# An antibody Fv against urease subunit beta

Target, urease subunit beta: MSYLIPGELIPEDGFIELNKGRETTTLKVANTSDRPIQIGSHYHFFESNKGLEFDRKKSLGKRLDIPAGTAIRFEPGDQREVNLVPYAGDRKIFGFNGLINNSLQQ

Starting Fv, numbered sequentially along each chain: VH: EVQLVESGGGLVQPGGSLRLSCAASGFTFSSYEMNWVRQAPGKGLEWVSWIDADYGYIYYADSVKGRFTISRDNAKNSLSLQMNSLRDEDTAVYYCAREEEFEDMTRIDVWGQGTTVTVSS VL: DIQMTQSPSSVSASVGDRVTITCRASQGMSEYLAWYQQKPGKAPKFLIYAADKLHSGVPSRFSGSGSGTDFTLTISSLQPEDFATYYCLQNIILPETFGGGTKVEIK

A model of the two together, with the target as the first chain:
């Protein structure tokens, strides 16, 4: 057994399996608005504020791949990559801002 | 060679129905989003419908919603468009178009040669 | 819906001319804009993606620029095979939308 060193990862005990078995989608997202935009972990990313510019179509049925109850804040002018995951076992889409006029196909 | 071949066009009366097909070859069809795009005689390109690769998500142009149904059969490498309640304004060449992810962006990169639908009384 | 306003609707030009076509989006698109060429009786041909990146095999006389709402396609020295109709497309916000097209005609 090696010494425990500050910052050392203990592989067999230190792993948290986040989003195990899910496909991820990586998107480049830019906040081109003049106001901060915050998106929570369970929000349907397709319906995110239109001040966020990205390939929005690819986010249909997906949420941020971040821990539950957390969020990503995009400051004005921010550009960053995010990872998305599909909602598990559920293809229903809630129309919070009217961007989706068609039903999803199962 | 990547290829898309549309079929099923023809002459139909208003209120009629047609089913268009698009046969795909030379690529892994199930990995690609697919589109239908149309062009009325002497007019520009009009997007009609899209279907994703992974989850079967579908979207339609308002002009066709409720009348047209896009579908895909990944086992047969086939995209379809069922067109019901056809109107004179649906007269167009209909293109099948592949959409791919490249460098973290999507783009419509391959088009078929089109099939002609004429809706005439 | 995003409106894509393309101008001019047509242009008459001679071989060797520099031709500039514009596309304006009703909403910011960042760099997410593509350009297509279509000849009569043919399917559209993919030219440019991400506003300024040439598709493989497209001649270097074609270039694109722009970001946000204003985009430009330029043909630096028009060739006989370039007489066609050109379309911009946004395909990242549903519904996807084309510009109205610009017909480049031989003078």
């Amino acid at each position: 057994m090696s010494y425990l060193i500050p910052g050392e990862l203990i592989p067999e005990d230190g792993f948290i399996e986040l989003n195990k078995g899910r496909e991820t989608t990586t998107l480049k997202v830019a906040n081109t608005s003049d106001r901060p935009i915050q998106i929570g972990s369970h929000y349907h990313f397709f319906e995110s504020n239109k001040g966020l510019e990205f390939d929005r179509k690819k986010s249909l049925g997906k949420r941020l791949d971040i821990p539950a109850g957390t969020a990503i804040r995009f400051e004005p002018g921010d550009q960053r990559e995010v990872n998305l995951v599909p909602y598990a076992g559920d293809r229903k889409i809630f129309g919070f801002n009217g961007l989706i006029n068609n039903s999803l196909q199962q | 060679e990547v290829q898309l071949v549309e079929s099923g066009g023809g002459l139909v009366q208003p209120g009629g129905s047609l089913r268009l097909s698009c046969a795909a070859s030379g690529f892994t069809f199930s990995s690609y989003e697919m589109n239908w795009v149309r062009q009325a005689p002497g007019k520009g390109l009009e997007w009609v419908s899209w279907i994703d690769a992974d989850y079967g998500y579908i979207y339609y142009a308002d002009s066709v919603k409720g009348r047209f149904t896009i579908s895909r059969d990944n086992a047969k490498n086939s995209l379809s468009l069922q067109m019901n309640s056809l109107r004179d304004e649906d007269t167009a060449v209909y293109y099948c178009a592949r959409e791919e992810e490249f460098e973290d962006m999507t783009r419509i990169d391959v088009w078929g040669q089109g099939t002609t639908v004429t809706v005439s009384s | 819906d995003i409106q894509m306003t393309q101008s001019p609707s047509s242009v008459s030009a001679s071989v060797g001319d520099r031709v500039t076509i514009t596309c304006r989006a009703s909403q910011g698109m960042s760099e997410y804009l593509a350009w297509y060429q279509q000849k009569p009786g043919k399917a559209p041909k993919f030219l440019i993606y991400a506003a300024d990146k040439l598709h493989s095999g497209v001649p270097s006389r074609f270039s694109g620029s722009g970001s946000g709402t204003d985009f430009t396609l330029t043909i630096s020295s028009l060739q006989p095979e370039d007489f066609a109709t050109y379309y911009c497309l946004q395909n990242i916000i549903l519904p996807e939308t084309f510009g109205g097209g610009t017909k480049v005609e031989i003078k």

All structures and binding effects here are computed estimates that would need confirming by experiment.

## CDR-H3, CDR-H2 and CDR-L3

Q: Trial 1 makes heavy-chain M105Y, where Met105 grazes target Asp55. What is the predicted consequence for binding?

A: Enhanced binding is predicted, and this variant becomes the template, the best design so far. Tyr105 only brushes target Lys28 and Lys58, but the pose shifts: light-chain Tyr32 now meets target Asp55, and light-chain Ile92 meets target Glu53 and Phe54. The benefit may therefore be indirect.

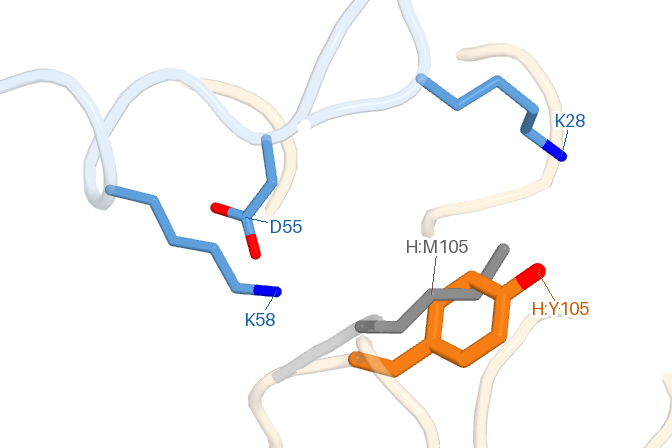
Heavy-chain M105Y, with the old side chain gray, the new one orange, and target Lys28, Asp55 and Lys58 blue. Dashes in these pictures mark polar contacts in a single prediction; the text follows the consensus of the predictions, so the two can differ.

Q: Heavy-chain Tyr55 rests against target Pro86 and Arg91. Is predicted binding gained or reduced with Y55L in trial 2?

A: Reduced, so the template stays. No reliable pose emerges, but leucine may be too small to replace the ring.

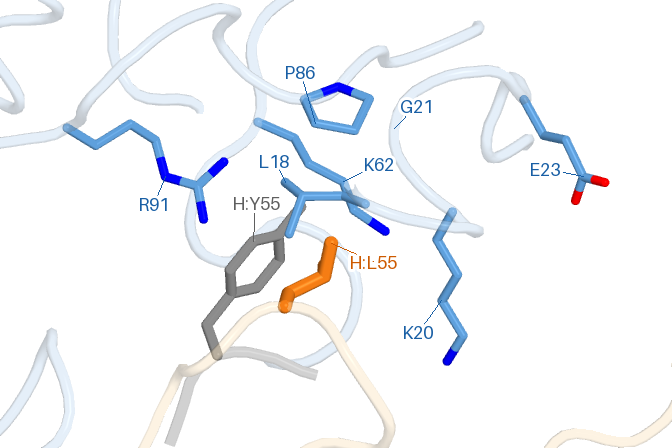
Heavy-chain Y55L near target Glu23, Lys62, Pro86 and Arg91.

Q: Light-chain Ile92 lies against target Glu53 and Phe54 and shares a backbone hydrogen bond with Arg56. True or false: I92F, in trial 3, changes predicted binding very little.

A: False; predicted binding deteriorates sharply, and the Fv cannot be placed with confidence. A bulky ring may not fit where the backbones approach so closely.

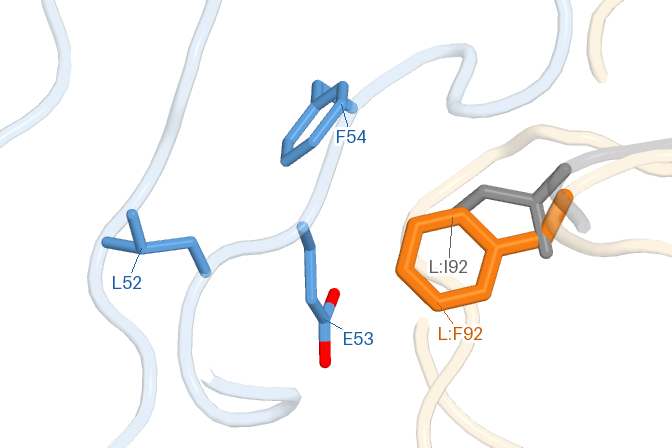
Light-chain I92F near target Leu52, Glu53 and Phe54.

Q: Trial 4 combines heavy-chain A53D + D54K with light-chain I93T. Ala53 and Asp54 have no stable contacts, while Ile93 touches target Arg56. How does modelled binding respond?

A: It is enhanced, and all three substitutions enter the template. Asp53 stays free, Thr93 still touches target Arg56, and Lys54 forms a salt bridge with target Glu23. Reversing the charge beside that glutamate plausibly helps, though no substitution is tested alone.

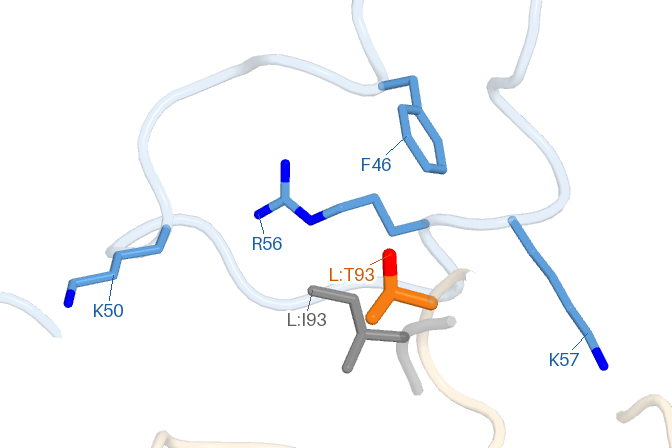
Light-chain I93T near target Phe46, Lys50, Arg56 and Lys57.

Q: Trial 5 makes heavy-chain E33F + E99D + T106S. Glu33 has no stable contact, while target Lys57 takes a salt bridge from Glu99 and a hydrogen bond from Thr106. Is predicted binding gained or reduced?

A: Reduced. Asp99 keeps the bridge, Phe33 skims target Lys57, and Ser106 hydrogen-bonds to target Asp55. Packing lost elsewhere, including light-chain Ile92 against target Phe54, may contribute.

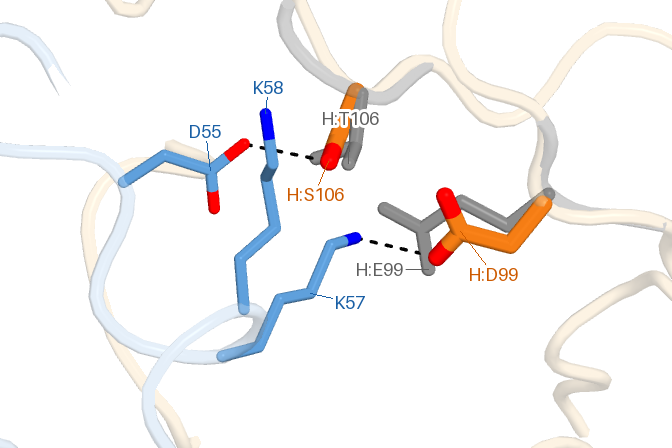
Heavy-chain E99D + T106S near target Asp55, Lys57 and Lys58, with the old binder overlaid on the new pose.

Q: Light-chain Thr93 sits against target Arg56. True or false: T93A, in trial 6, hardly alters computed binding.

A: False; computed binding deteriorates. Ala93 scarcely reaches target Arg56, and neighboring light-chain Ile92 loses a backbone hydrogen bond to target Lys57. Alanine seems too small to support this loop.

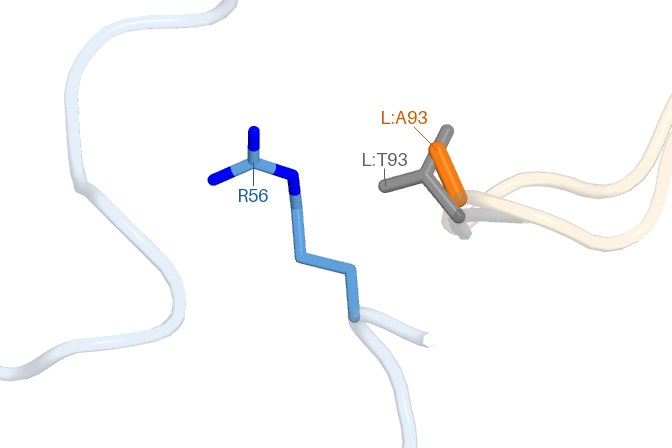
Light-chain T93A beside target Arg56, in overlay.

## CDR-H2 and CDR-L1

Q: Trial 7 joins heavy-chain Y55E + E99D to light-chain Y32N. Tyr55 touches target Lys62 and Pro86, Glu99 pairs with target Lys57, and Tyr32 covers target Phe54 and Asp55. What is the expected effect?

A: Greatly reduced binding is expected, with no dependable pose. Removing two aromatic contacts is a likely cause, though the effects cannot be separated.

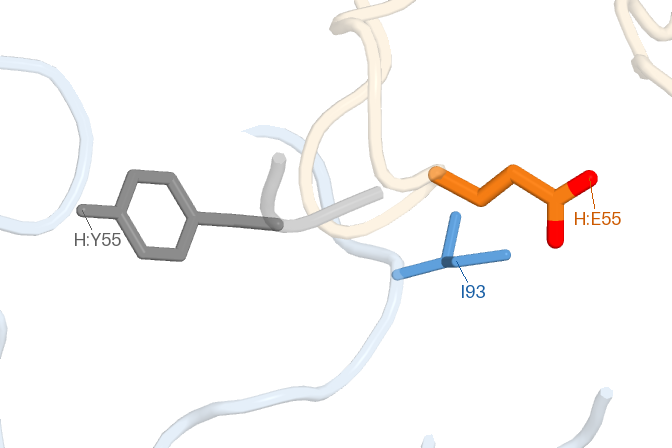
Heavy-chain Y55E near target Ile93, in overlay.

Q: Trial 8 makes heavy-chain Y55D alone, replacing the ring that touches target Lys62 and Pro86. Is modelled binding gained or reduced?

A: Greatly reduced. Asp55 gains a salt bridge to target Lys62 and a backbone hydrogen bond to Arg91, but lies near the target's negative Glu23. The new bonds apparently cannot offset that repulsion and the lost packing.

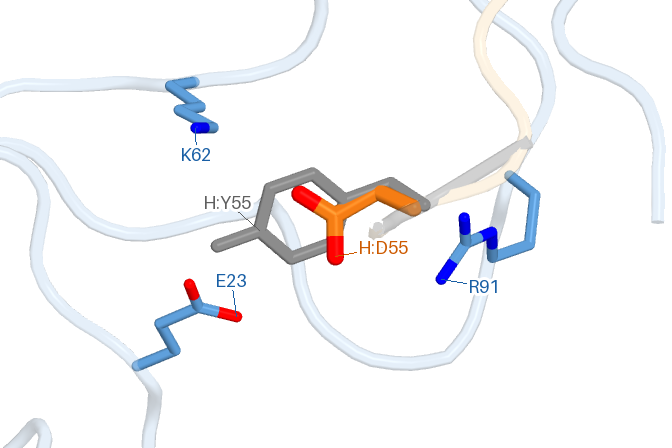
Heavy-chain Y55D near target Glu23, Lys62 and Arg91, in overlay.

Q: Light-chain Tyr32 covers target Phe54 and Asp55. True or false: Y32S, in trial 9, changes predicted binding very little.

A: False; predicted binding weakens. Ser32 makes no lasting contact, and light-chain Ser30 loses its hydrogen bonds to target Glu53. The ring probably both supplies contact surface and positions the loop.

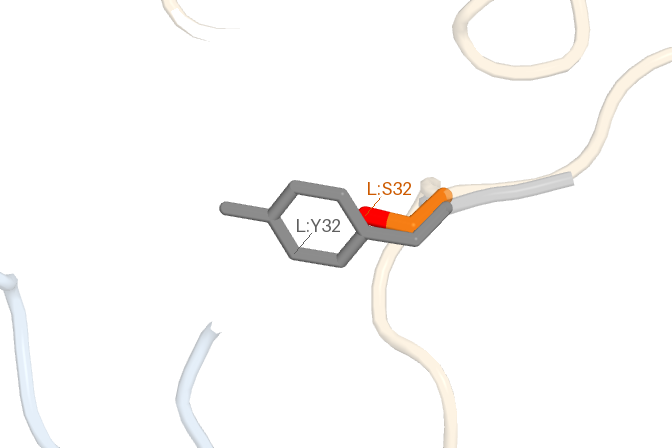
Light-chain Y32S in overlay, with no target residue near enough to draw.

## CDR-H3

Q: Heavy-chain Thr106 hydrogen-bonds to target Lys57. What does T106R, in trial 10, do to computed binding?

A: It enhances it, and Arg106 joins the template. In a shifted pose, the arginine lies along target Asp55 and Lys57 and forms a salt bridge with Asp55. These contacts seem to outweigh the like charge of Lys57.

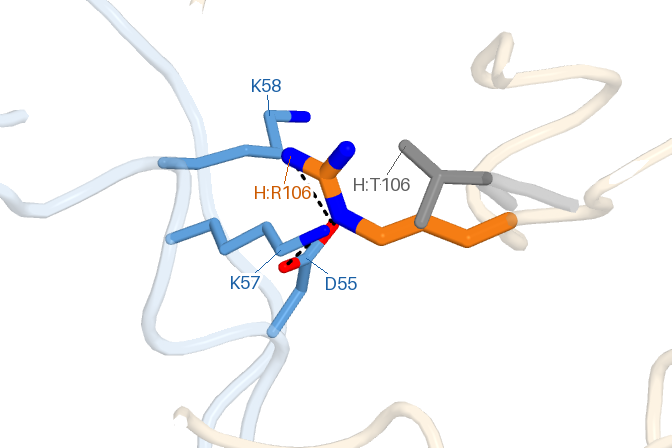
Heavy-chain T106R near target Asp55, Lys57 and Lys58, in overlay.

Q: Heavy-chain Phe102 has no persistent target contact. Is predicted binding gained or reduced with F102L in trial 11?

A: Neither; it is about the same, and the template keeps Phe102. Leu102 also makes no lasting contact, which probably explains the tolerance.

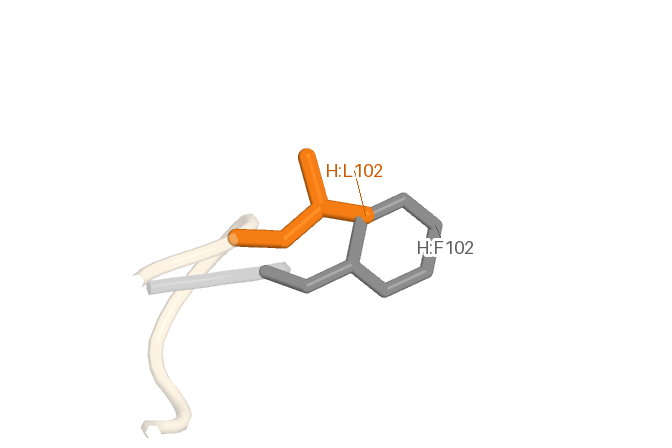
Heavy-chain F102L, with no target residue near enough to draw.

## Across the heavy-chain and light-chain loops

Q: Trial 12 combines heavy-chain Y55E + Y57N with light-chain I92F. Tyr55 touches target Lys62 and Arg91, Tyr57 target Leu60, and Ile92 target Glu53, Phe54 and Arg56. True or false: modelled binding changes very little.

A: False; modelled binding deteriorates greatly. In the shifted pose, Glu55 bridges to target Lys62 and Arg91 but approaches Glu23, which loses its bridge to heavy-chain Lys54. Asn57 still contacts target Leu60, while Phe92 misses target Phe54. New salt bridges again seem a poor exchange for existing contacts.

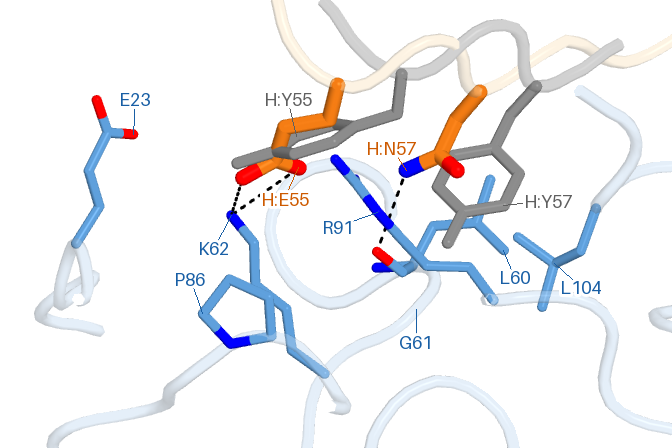
Heavy-chain Y55E + Y57N near target Glu23, Leu60, Lys62 and Arg91.

Q: Trial 13 makes heavy-chain E99D + D104Q + Y105K. Glu99 pairs with target Lys57, Asp104 grazes target Lys28, and Tyr105 now has no stable contact. What is the predicted consequence?

A: Essentially unaltered binding is predicted, so the template stays. Asp99 retains its bridge, Gln104 hydrogen-bonds to the backbone of target Thr26 and Lys28, and Lys105 stays free. The pose shifts, and heavy-chain Glu101 loses its bridge to target Lys58, so gains and losses may cancel.

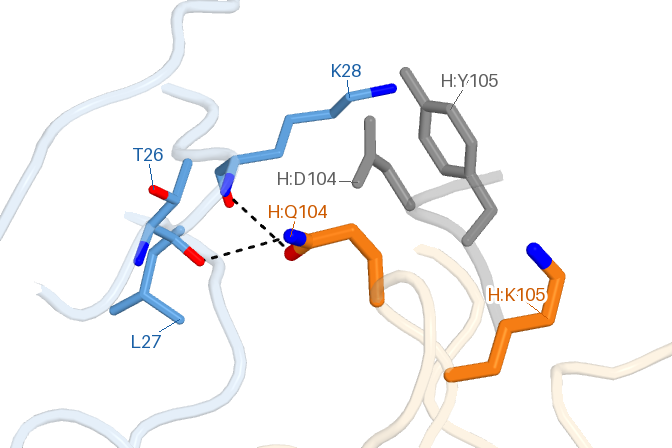
Heavy-chain D104Q + Y105K near target Thr26, Leu27 and Lys28.

Q: Trial 14 joins heavy-chain Y57P + R106S to light-chain Y32S. Tyr57 touches target Leu60, Arg106 target Asp55 and Lys57, and Tyr32 target Phe54 and Asp55. Is computed binding gained or reduced?

A: Sharply reduced, and the pose moves. Pro57 meets target Ile10 and Leu60, Ser106 offers target Asp55 only a hydrogen bond, and Ser32 loses contact. Weakening the hold around target Asp55 from both chains probably contributes.

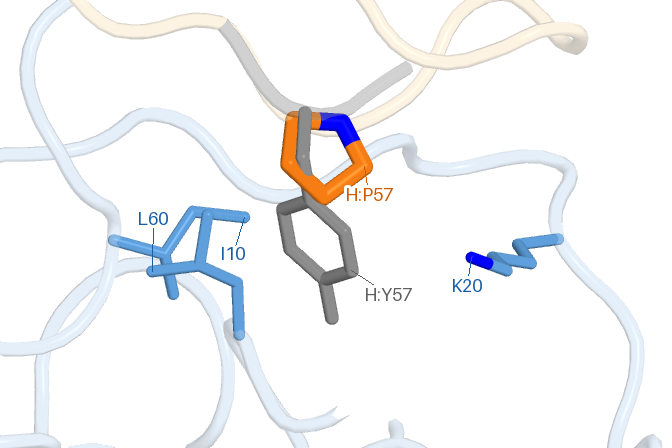
Heavy-chain Y57P near target Ile10, Lys20 and Leu60, in overlay.

Q: Trial 15 makes heavy-chain Y55E + Y57L + I58T. Tyr55 touches target Lys62 and Arg91, Tyr57 touches target Leu60, and Ile58 skims target Asn102. True or false: predicted binding hardly changes.

A: False; predicted binding declines. In a shifted pose, Leu57 still meets target Leu60 and Thr58 brushes it. Glu55 sits near target Glu23, whose bridge to heavy-chain Lys54 disappears, again suggesting unfavorable charge.

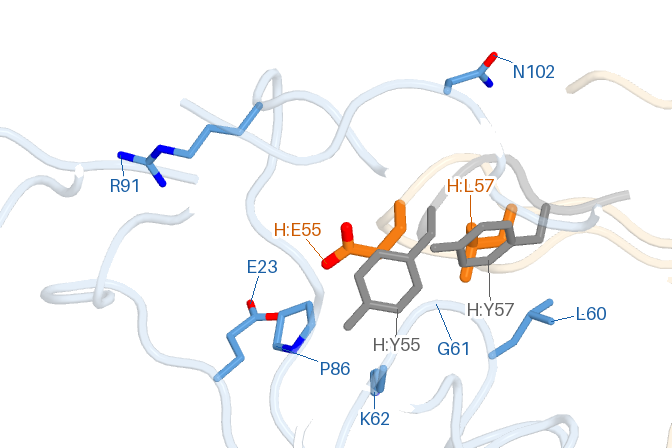
Heavy-chain Y55E + Y57L near target Glu23, Leu60, Lys62 and Arg91.

Q: Heavy-chain Arg106 pairs with target Asp55 and leans on Lys57. What is the modelled effect of R106S alone, in trial 16?

A: Modelled binding is reduced. The pose shifts, and Ser106 only grazes target Asp55, Lys57 and Lys58, which suggests that arginine's reach and charge matter here.

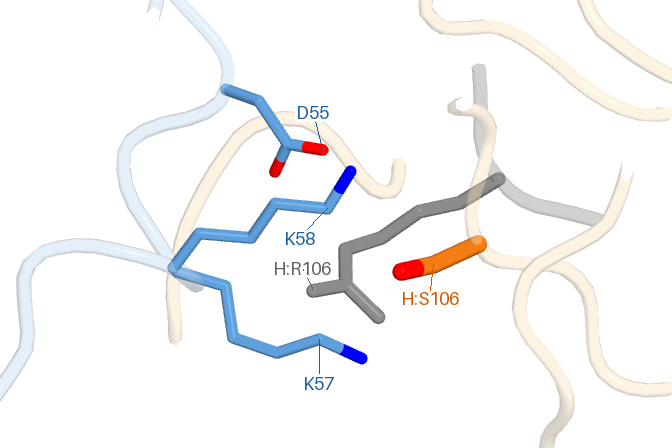
Heavy-chain R106S near target Asp55, Lys57 and Lys58.

Q: Trial 17 combines heavy-chain E101D + D104G with light-chain I92K. Glu101 pairs with target Lys58 close to Asp55, Asp104 brushes target Lys28, and Ile92 contacts target Glu53, Phe54 and Arg56. Is predicted binding gained or reduced?

A: Greatly reduced, with no trustworthy pose to explain why. The shorter acid might miss target Lys58, or lysine might disrupt the snug fit of the isoleucine it replaces.

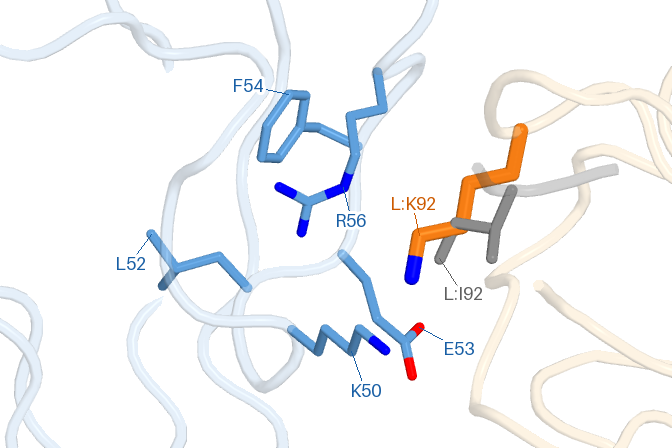
Light-chain I92K near target Lys50, Glu53, Phe54 and Arg56.

Q: Trial 18 joins heavy-chain W50R to light-chain T93W + L94W. Trp50 touches target Lys57 and Leu60, Thr93 target Arg56, and Leu94 target Phe46 and Lys57. True or false: computed binding changes very little.

A: False; computed binding deteriorates severely, and no reliable pose emerges. Positive charge beside target Lys57 and crowding by two tryptophans are both possible causes.

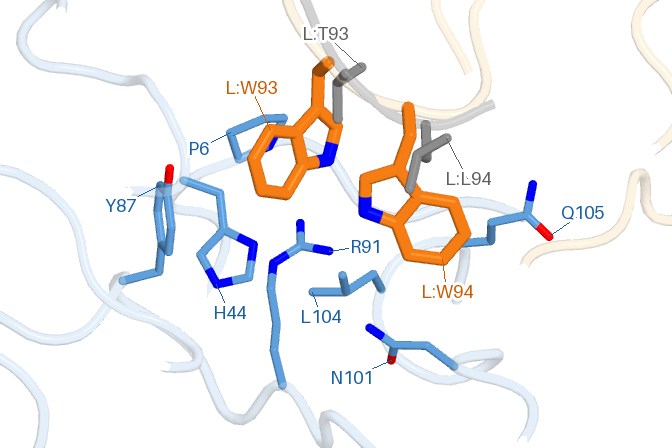
Light-chain T93W + L94W near target Pro6, His44, Tyr87 and Arg91, in overlay.

## The whole interface

The best design is the template from trial 10, carrying heavy-chain A53D + D54K + M105Y + T106R and light-chain I93T. It is predicted to bind far better than the starting Fv, with moderate confidence in the modelled interface.

Final Fv: VH: EVQLVESGGGLVQPGGSLRLSCAASGFTFSSYEMNWVRQAPGKGLEWVSWIDDKYGYIYYADSVKGRFTISRDNAKNSLSLQMNSLRDEDTAVYYCAREEEFEDYRRIDVWGQGTTVTVSS VL: DIQMTQSPSSVSASVGDRVTITCRASQGMSEYLAWYQQKPGKAPKFLIYAADKLHSGVPSRFSGSGSGTDFTLTISSLQPEDFATYYCLQNITLPETFGGGTKVEIK

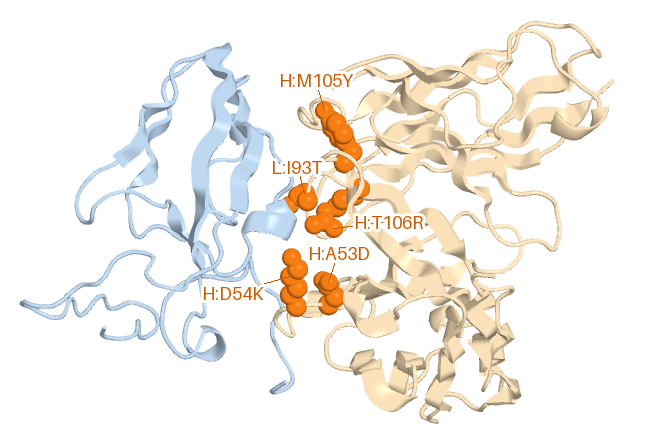
The final complex, with the target pale blue, the binder pale orange, and side chains that differ from the start as orange spheres.

The predictions favor a binder that grips the target from Glu53 to Lys58 with matched charges. Acids at heavy-chain 33 and 99 and light-chain 96 surround target Lys57, heavy-chain Glu101 meets target Lys58, and a long, positive heavy-chain Arg106 reaches target Asp55.

They also favor close packing along that stretch: an aromatic ring at light-chain 32, isoleucine at light-chain 92, and more than alanine at light-chain 93. Hydrophobic light-chain Leu94 and heavy-chain Trp50 and Tyr57 cover target Phe46, Lys57 and Leu60, though none is tested alone. Further out, the preferred arrangement has heavy-chain Tyr55 against target Lys62 and Arg91, with a positive heavy-chain Lys54 facing target Glu23.

Heavy-chain 102 tolerates leucine, and heavy-chain 104 and 105 appear adaptable in the final template. The predictions argue against leucine or an acid at heavy-chain 55, phenylalanine and possibly lysine at light-chain 92, and serine at light-chain 32 or heavy-chain 106.